Mutational analysis of a minibinder against an IS200-like transposase domain

The target was a transposase IS200-like domain-containing protein from Planctomycetia. Its binding site comprised a β-strand, neighbouring helical surfaces and an acidic C-terminal loop bearing several hydrophobic side chains. All structures and outcomes below were computed, and none was checked by experiment.

Target sequence: MPQSLSQVWIHLVFSTKERRPFLKDEPFREEMFRMLSHHVKESKCVNASVGGHIDHVHLLIGLSRTISIAKLVENIKTETSKWAKTTVGGTSLFSWQSGYGVFSVSHSKRGEVDEYIRNQHQHHDKLSFQDEFRTICIRHDIEIDERYVWD

Starting 64-residue binder: DDDSKITLVVLRPNENGKYDAIIQKKDEDGKITVEKDEVSSVDEVLEKYSDKLSGFFAILFFSR

Modelled complex:
């Protein structure tokens, strides 16, 4: 009888379509973070930390055992895009990029990842999505063979 | 076939309606090797390779 079921934690990163700065307006960006968190919870996943910048978002998610990562990302992207296209202050042109990055997060590293995500909101760098992915890889001691990753 | 663990998987769409997977492995000596596969989804990677995933791994998914 499995009594040691632990929550699987992931750090999810994805960008706006073509990295357009749809999240440039801070009040809209903050509301988008709230909407992302809401839809993670609607997908039966555990409390998300959400952050990001003008063209991408970071989420820390405790996965439900009942949903696949692909389905979770589809749900939250679909619902938040619909909201962003129809809300006051939004735009009918809003769209997410279809791809994403996912990093495993050990239980002991959750606090560190949460802090990293919260500091994204402070606008401390203008990093591309690729540079953000590299930065996260470095933090997790994941070496990248650049010959194969960005092709 | 060895002690290598998967640290990074990159998925790119291919002509078959699936994804080409570039699978980066690292052994205990720090040597990096790369394998190739074809999968239908991110979840197939997690299922198929569950026994070989490092405790710290990343997946980079490029969609159509």
């Amino acid at each position: 009888m499995p009594q040691s079921l632990s929550q699987v934690w992931i750090h999810l990163v994805f960008s706006t379509k073509e990295r357009r700065p749809f999240l440039k307006d801070e009040p809209f960006r903050e509301e988008m973070f709230r909407m992302l968190s809401h839809h993670v919870k609607e997908s039966k996943c555990v409390n998300a930390s959400v952050g990001g910048h003008i063209d991408h978002v970071h989420l820390l998610i405790g996965l439900s055992r009942t949903i696949s990562i692909a389905k979770l990302v589809e749900n939250i992207k679909t619902e938040t895009s619909k909201w962003a296209k129809t809300t006051v202050g939004g735009t009918s042109l809003f769209s997410w990029q279809s791809g994403y990055g996912v990093f495993s997060v050990s239980h002991s590293k959750r606090g560190e990842v949460d802090e990293y995500i919260r500091n994204q909101h402070q606008h401390h760098d203008k990093l591309s999505f690729q540079d953000e992915f590299r930065t996260i890889c470095i933090r997790h001691d994941i070496e990248i063979d650049e010959r194969y990753v960005w092709d | 076939d060895d002690d290598s663990k998967i640290t990074l998987v990159v998925l790119r769409p291919n002509e078959n309606g699936k994804y080409d997977a570039i699978i980066q492995k690292k052994d205990e000596d720090g040597k990096i090797t790369v394998e190739k596969d074809e999968v239908s989804s991110v979840d197939e990677v997690l299922e198929k390779y569950s026994d070989k995933l490092s405790g710290f791994f990343a997946i980079l998914f490029f969609s159509r």

In the starting model, the binder's fourth strand paired with the target strand through backbone hydrogen bonds from Phe57, Ile59 and Phe61 to target Ser104, Val102 and Tyr100. The other three strands met the target's C-terminal loop, and the binder's first helix lay against target Ser68 to Ala70. Each mutant was made from, and compared with, the working design, meaning the best binder so far.

1. With Leu60 to Ile, the binder likely ranked below the starting design. Both side chains packed from the fourth strand against target Phe129, Phe133 and Trp150, so the contacts did not explain the loss. Isoleucine branches closer to the backbone and may have fitted this aromatic cluster less well.

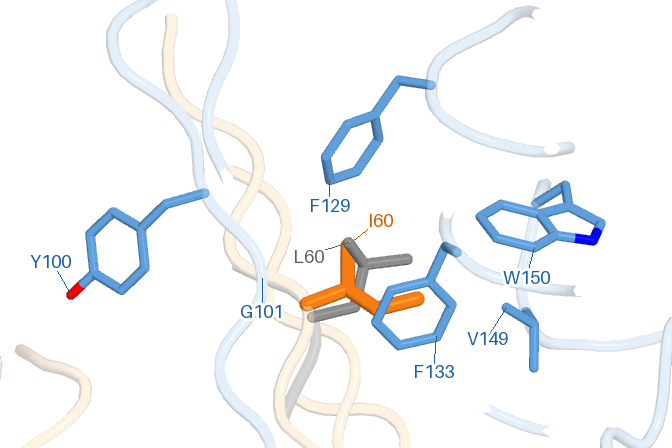
Binder Leu60 (gray) to Ile (orange), with target residues in blue, including Phe129, Phe133 and Trp150. Throughout, dashed lines are the polar contacts of just the one model drawn; only those that persist from model to model count as bonds in the text.

2. With Gln24 to Arg and Val34 to Phe, the prediction was that the binder might well bind less avidly. On the second strand, Gln24 had hydrogen-bonded to the backbone of target Glu143 and Asp145, whereas arginine only grazed Glu143 despite its complementary charge. On the third strand, Phe34 retained the contact with target Tyr148, but Ile32 lost its packing against Glu143. Neither mutation was tested alone.

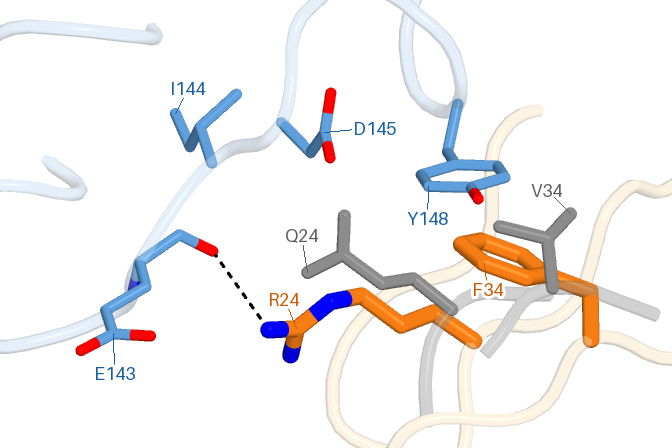
Gln24 to Arg and Val34 to Phe, near target Glu143, Asp145 and Tyr148.

3. For the mutant carrying Gln24 to Glu and Val42 to Asn, predicted affinity fell. The complex could not be modelled reliably, so the new contacts were unknown. Glutamate may have been repelled by the acidic loop, and asparagine put a polar group where Val42, in the helix, had rested against target Tyr100.

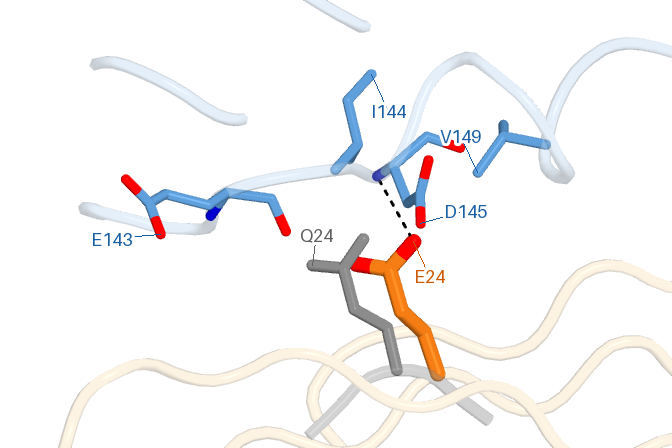
Gln24 to Glu, with target Glu143, Ile144, Asp145 and Val149.

4. The Phe56 to Arg mutant was set against the working design, and its predicted binding was superior. In the loop before the fourth strand, phenylalanine had lain against target Ser106. Arginine instead packed against target Asp141 and formed a salt bridge with it, which apparently outweighed the nearby positive charge of target Lys109. This mutant became the working design.

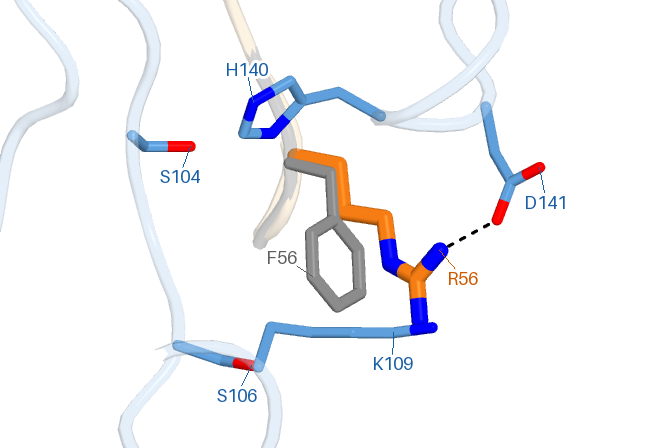
Phe56 to Arg, beside target Ser106, Lys109 and Asp141.

5. For the Arg64 to Ile mutant, the computed strength of binding shrank. The backbone of the binder's last residue had hydrogen-bonded to target Ser98, whereas isoleucine made no lasting contact. Binder Ser63 gained a hydrogen bond to target Gln97 and packing against Ser98, seemingly too little to compensate. Arg64 was retained.

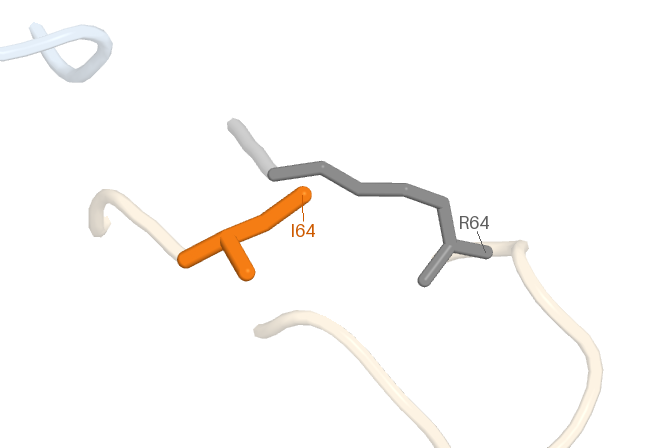
Arg64 to Ile, with no target residue near enough to be drawn.

6. In models of the complex, the Phe62 to Gly mutant bound less favorably than the working design. Either loop residue only brushed target Gly99, but binder Ser63 lost its hydrogen bond to the Gly99 backbone. Glycine at position 62 may have loosened the loop, at a cost that a new salt bridge between binder Arg12 and target Asp151 did not offset.

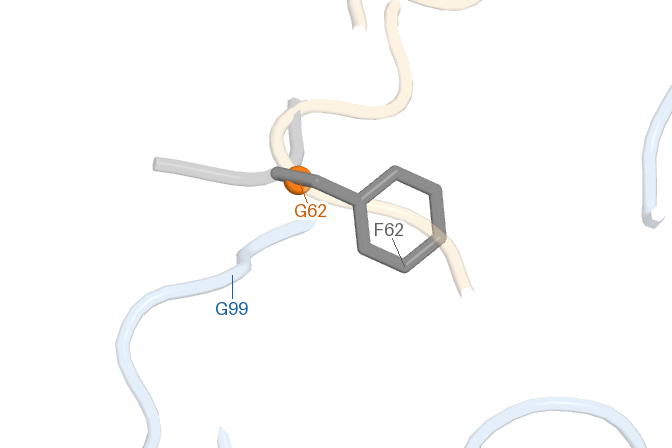
Phe62 to Gly, next to target Gly99.

7. With Ile22 to Met and Ala58 to Val, the binder likely ranked alongside the working design. Met22, on the second strand, packed more fully against target Tyr148, and Val58, on the fourth, reached beyond target Phe103 to Phe133 and Ile142. Meanwhile, binder Leu8 shifted from Phe133 to target Ile144, and binder Gln24 and Ile32 lost contacts with target Glu143. Gains and losses may have cancelled, and neither mutation was kept.

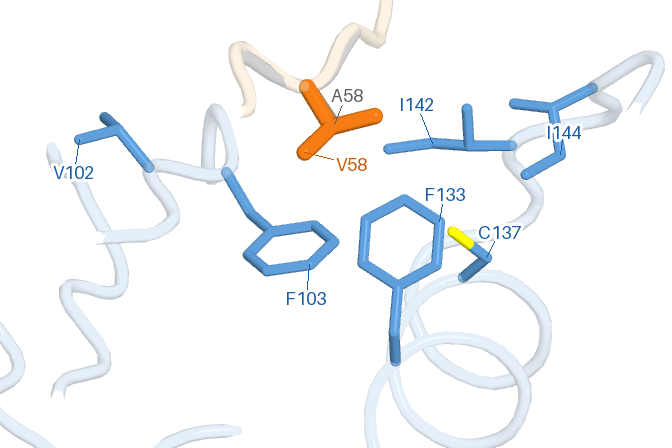
Ala58 to Val, among target Phe103, Phe133, Ile142 and Ile144.

8. With Asp43 to Arg and Arg56 to Glu, the binder was expected to bind far less avidly. Asp43, in the helix, had hydrogen-bonded to target Ser68 and the backbone of Ile69 and Ala70, while arginine there found no stable partner. Glu56 lost the salt bridge to target Asp141 and made only glancing contacts, even with target Lys109. Either charge reversal could have contributed.

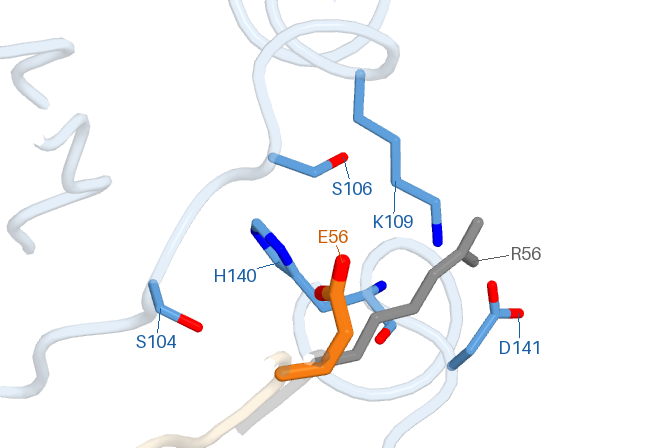
Arg56 to Glu, near target Ser106, Lys109, His140 and Asp141.

9. For the mutant carrying Phe62 to Tyr and Ser63 to Gly, predicted affinity rose sharply. Tyr62 lightly touched target Trp150 as well as Gly99, while Gly63 gave up the serine's hydrogen bond to Gly99 and binder Arg56 lost its packing against target Asp141. These contacts did not account for so large a gain. Tyrosine adds a hydroxyl and glycine permits unusual backbone angles, but their effects were not separated. Both entered the working design.

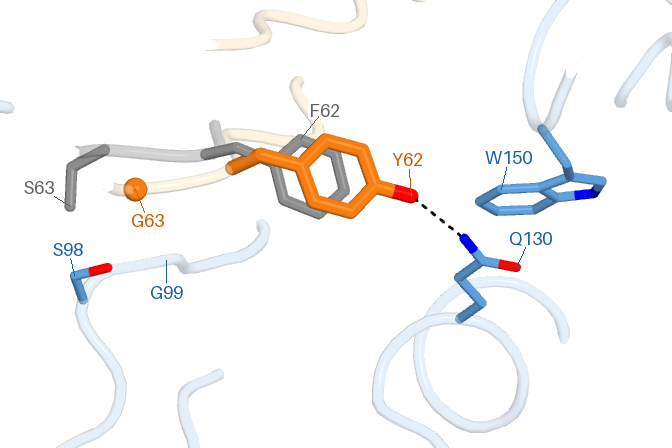
Phe62 to Tyr and Ser63 to Gly, with target Ser98, Gly99, Gln130 and Trp150.

10. The Asp43 to Ala mutant was compared with the working design, and its modelled binding was far inferior. Alanine kept none of the hydrogen bonds to target Ser68, Ile69 and Ala70 and made no persistent contact. This single mutation isolated the importance of Asp43, whose short carboxylate probably suited the serine hydroxyl and the free backbone NH groups at the start of a target helix.

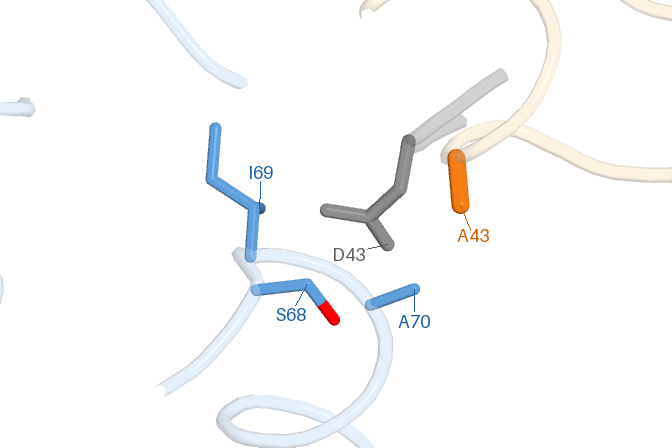
Asp43 to Ala, facing target Ser68, Ile69 and Ala70.

11. For the Phe61 to Asn mutant, the predicted strength of binding grew. Asparagine preserved the strand pairing and packing with target Tyr100 and added a hydrogen bond to it, a plausible source of the gain. Binder Val42 also exchanged its contact with Tyr100 for one with target Ala70. Asn61 was carried forward.

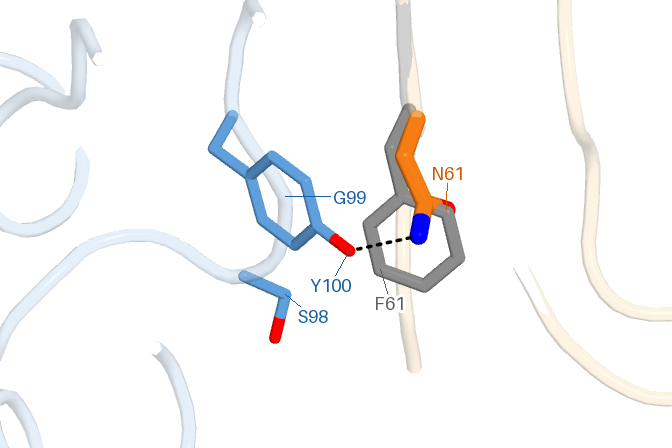
Phe61 to Asn, alongside target Ser98, Gly99 and Tyr100.

12. In the computed complex, the mutant with Val42 to Phe and Gly63 to Tyr bound far less favorably than the working design. Val42 had sat against target Ile69 and Ala70, whereas the larger ring lay on target Tyr100 and Val102. Tyr63 merely skimmed target Gln97, and binder Arg12 lost its salt bridge to target Asp151. Added bulk at either position may have displaced the binder.

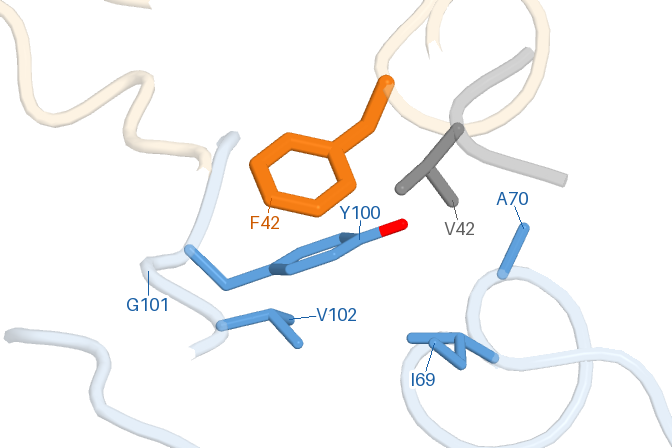
Val42 to Phe, with target Ile69, Ala70, Tyr100 and Val102.

13. With Arg12 to Asn, the binder likely ranked below the working design. From the first strand, arginine had hydrogen-bonded to the backbone of target Tyr148, Val149 and Trp150 and formed a salt bridge with Asp151. Asparagine scarcely reached Asp151, suggesting that this position needed length and positive charge.

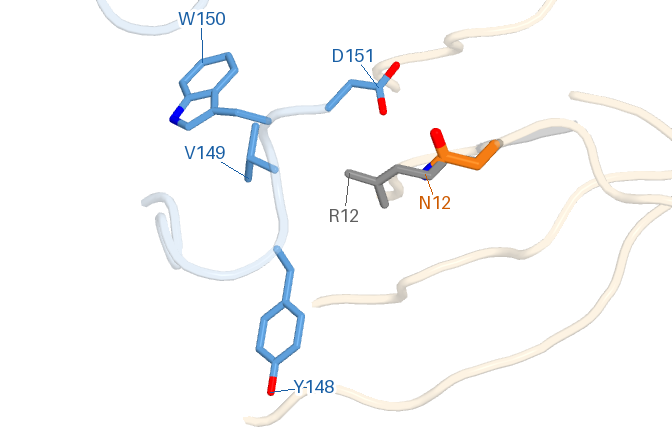
Arg12 to Asn, near target Tyr148, Val149, Trp150 and Asp151.

14. With Arg12 to Met and Val42 to Asn, the binder was predicted to bind much less avidly. Methionine, long but uncharged, lost the arginine's polar interactions and only grazed target Tyr148 and Val149. Asn42 hydrogen-bonded to target Tyr100 instead of packing against Ile69 and Ala70, and binder Asp43 and Leu46 also lost contacts with that patch. Disturbing separate parts of the interface at once may explain the size of the drop.

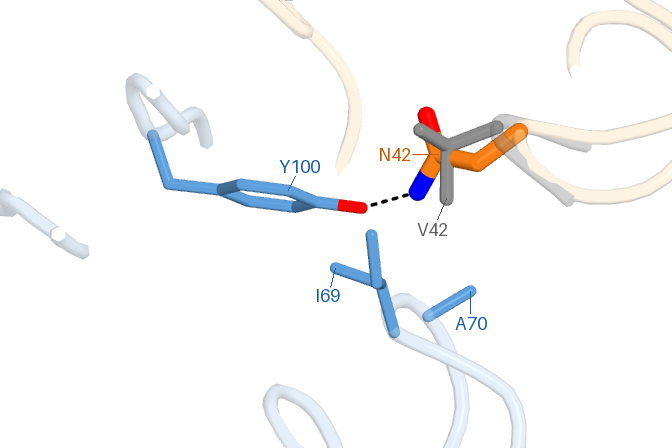
Val42 to Asn, beside target Ile69, Ala70 and Tyr100.

15. For the Gln24 to Tyr mutant, computed affinity fell relative to the working design. Hydrogen bonds to the backbone of target Glu143 and Asp145 gave way to marginal contacts with Tyr148 and Val149, and binder Ile22 and Val34 no longer packed against Tyr148. Consistent with mutants 2 and 3, the glutamine amide, which can both donate and accept hydrogen bonds, appeared best matched to this stretch of backbone.

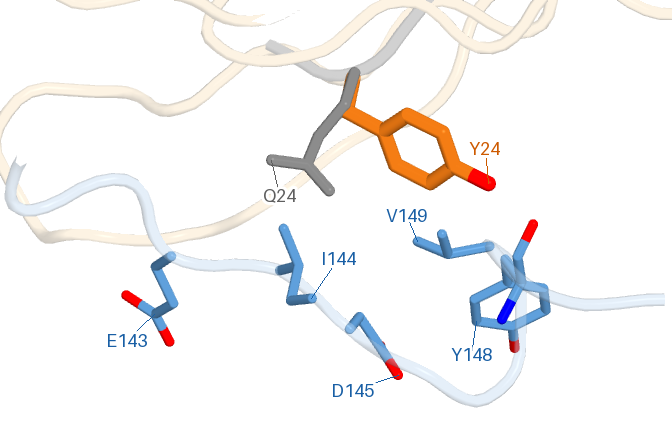
Gln24 to Tyr, with target Glu143, Asp145, Tyr148 and Val149.

16. The Glu15 to Lys mutant was set against the working design, and its predicted binding was essentially indistinguishable. Neither side chain in this binder loop engaged the target consistently, which probably explained why reversing the charge was tolerated. Glu15 was retained.

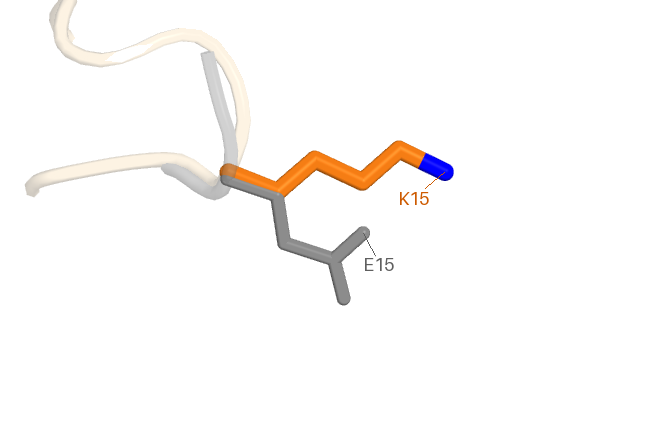
Glu15 to Lys, with no target residue within drawing distance.

17. For the Ile59 to Glu mutant, the expected strength of binding shrank greatly. Ile59 had paired with the backbone of target Val102 in the middle of the fourth strand. No dependable arrangement of the mutant complex emerged, leaving the cause uncertain. Replacing a hydrophobic, strand-favoring residue with a charged one may have destabilized the pairing or the binder's own fold.

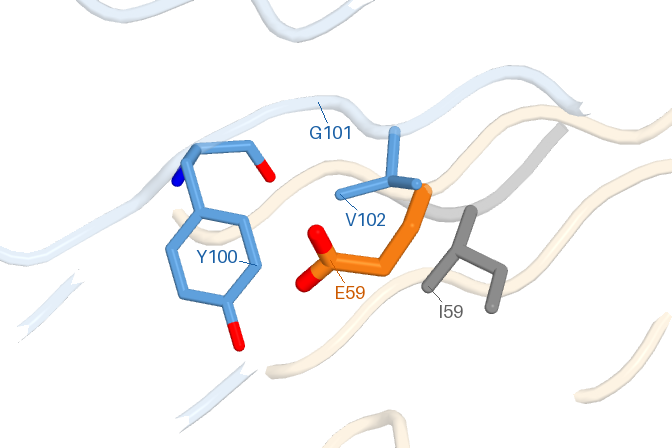
Ile59 to Glu, opposite target Tyr100, Gly101 and Val102.

18. In models of the complex, the Leu60 to Met mutant bound less favorably than the working design. Methionine met the same target residues, Phe129, Phe133 and Trp150, so the contacts again offered no explanation. Together with mutant 1, this suggested that the aromatic cluster favored the particular shape of leucine, and that hydrophobicity alone was insufficient.

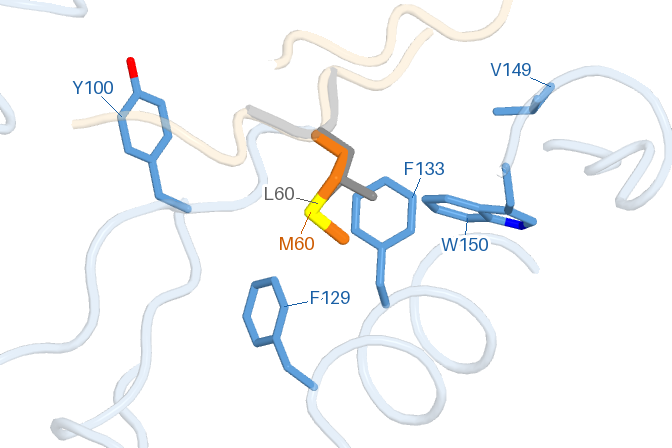
Leu60 to Met, among target Phe129, Phe133 and Trp150.

The best design overall was mutant 11, which combined Phe56 to Arg, Phe61 to Asn, Phe62 to Tyr and Ser63 to Gly. Its predicted binding was far better than that of the starting design, and its interface was modelled with confidence. In the final model, binder Tyr62 hydrogen-bonded to the backbone of target Val149 and Asp151, a possible reason for the gain in mutant 9, although these bonds were not seen at that stage. Binder Lys26 also formed a salt bridge with target Glu143.

Final sequence: DDDSKITLVVLRPNENGKYDAIIQKKDEDGKITVEKDEVSSVDEVLEKYSDKLSGRFAILNYGR

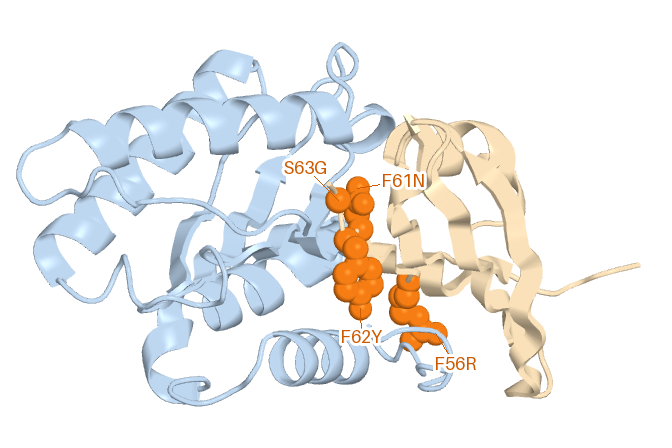
The final complex, with the target in pale blue, the binder in pale orange and side chains that differ from the start as orange spheres.

Overall, the predictions favored a binder strand paired with target Tyr100 to Ser104, carrying isoleucine at position 59, leucine at 60 for the aromatic cluster and a hydrogen-bonding asparagine at 61. Around this strand they favored specific polar side chains: Asp43 for target Ser68 to Ala70, Gln24 for the backbone of target Glu143 and Asp145, Arg12 for the target's C-terminal residues and Arg56 for target Asp141. Tyr62 and Gly63 were favored as a pair. A small hydrophobic residue appeared to suit position 42, although it was never mutated alone. The predictions argued against replacing those polar side chains, placing glutamate at 59 or glycine at 62, exchanging Leu60 for isoleucine or methionine, and ending the chain with isoleucine in place of Arg64.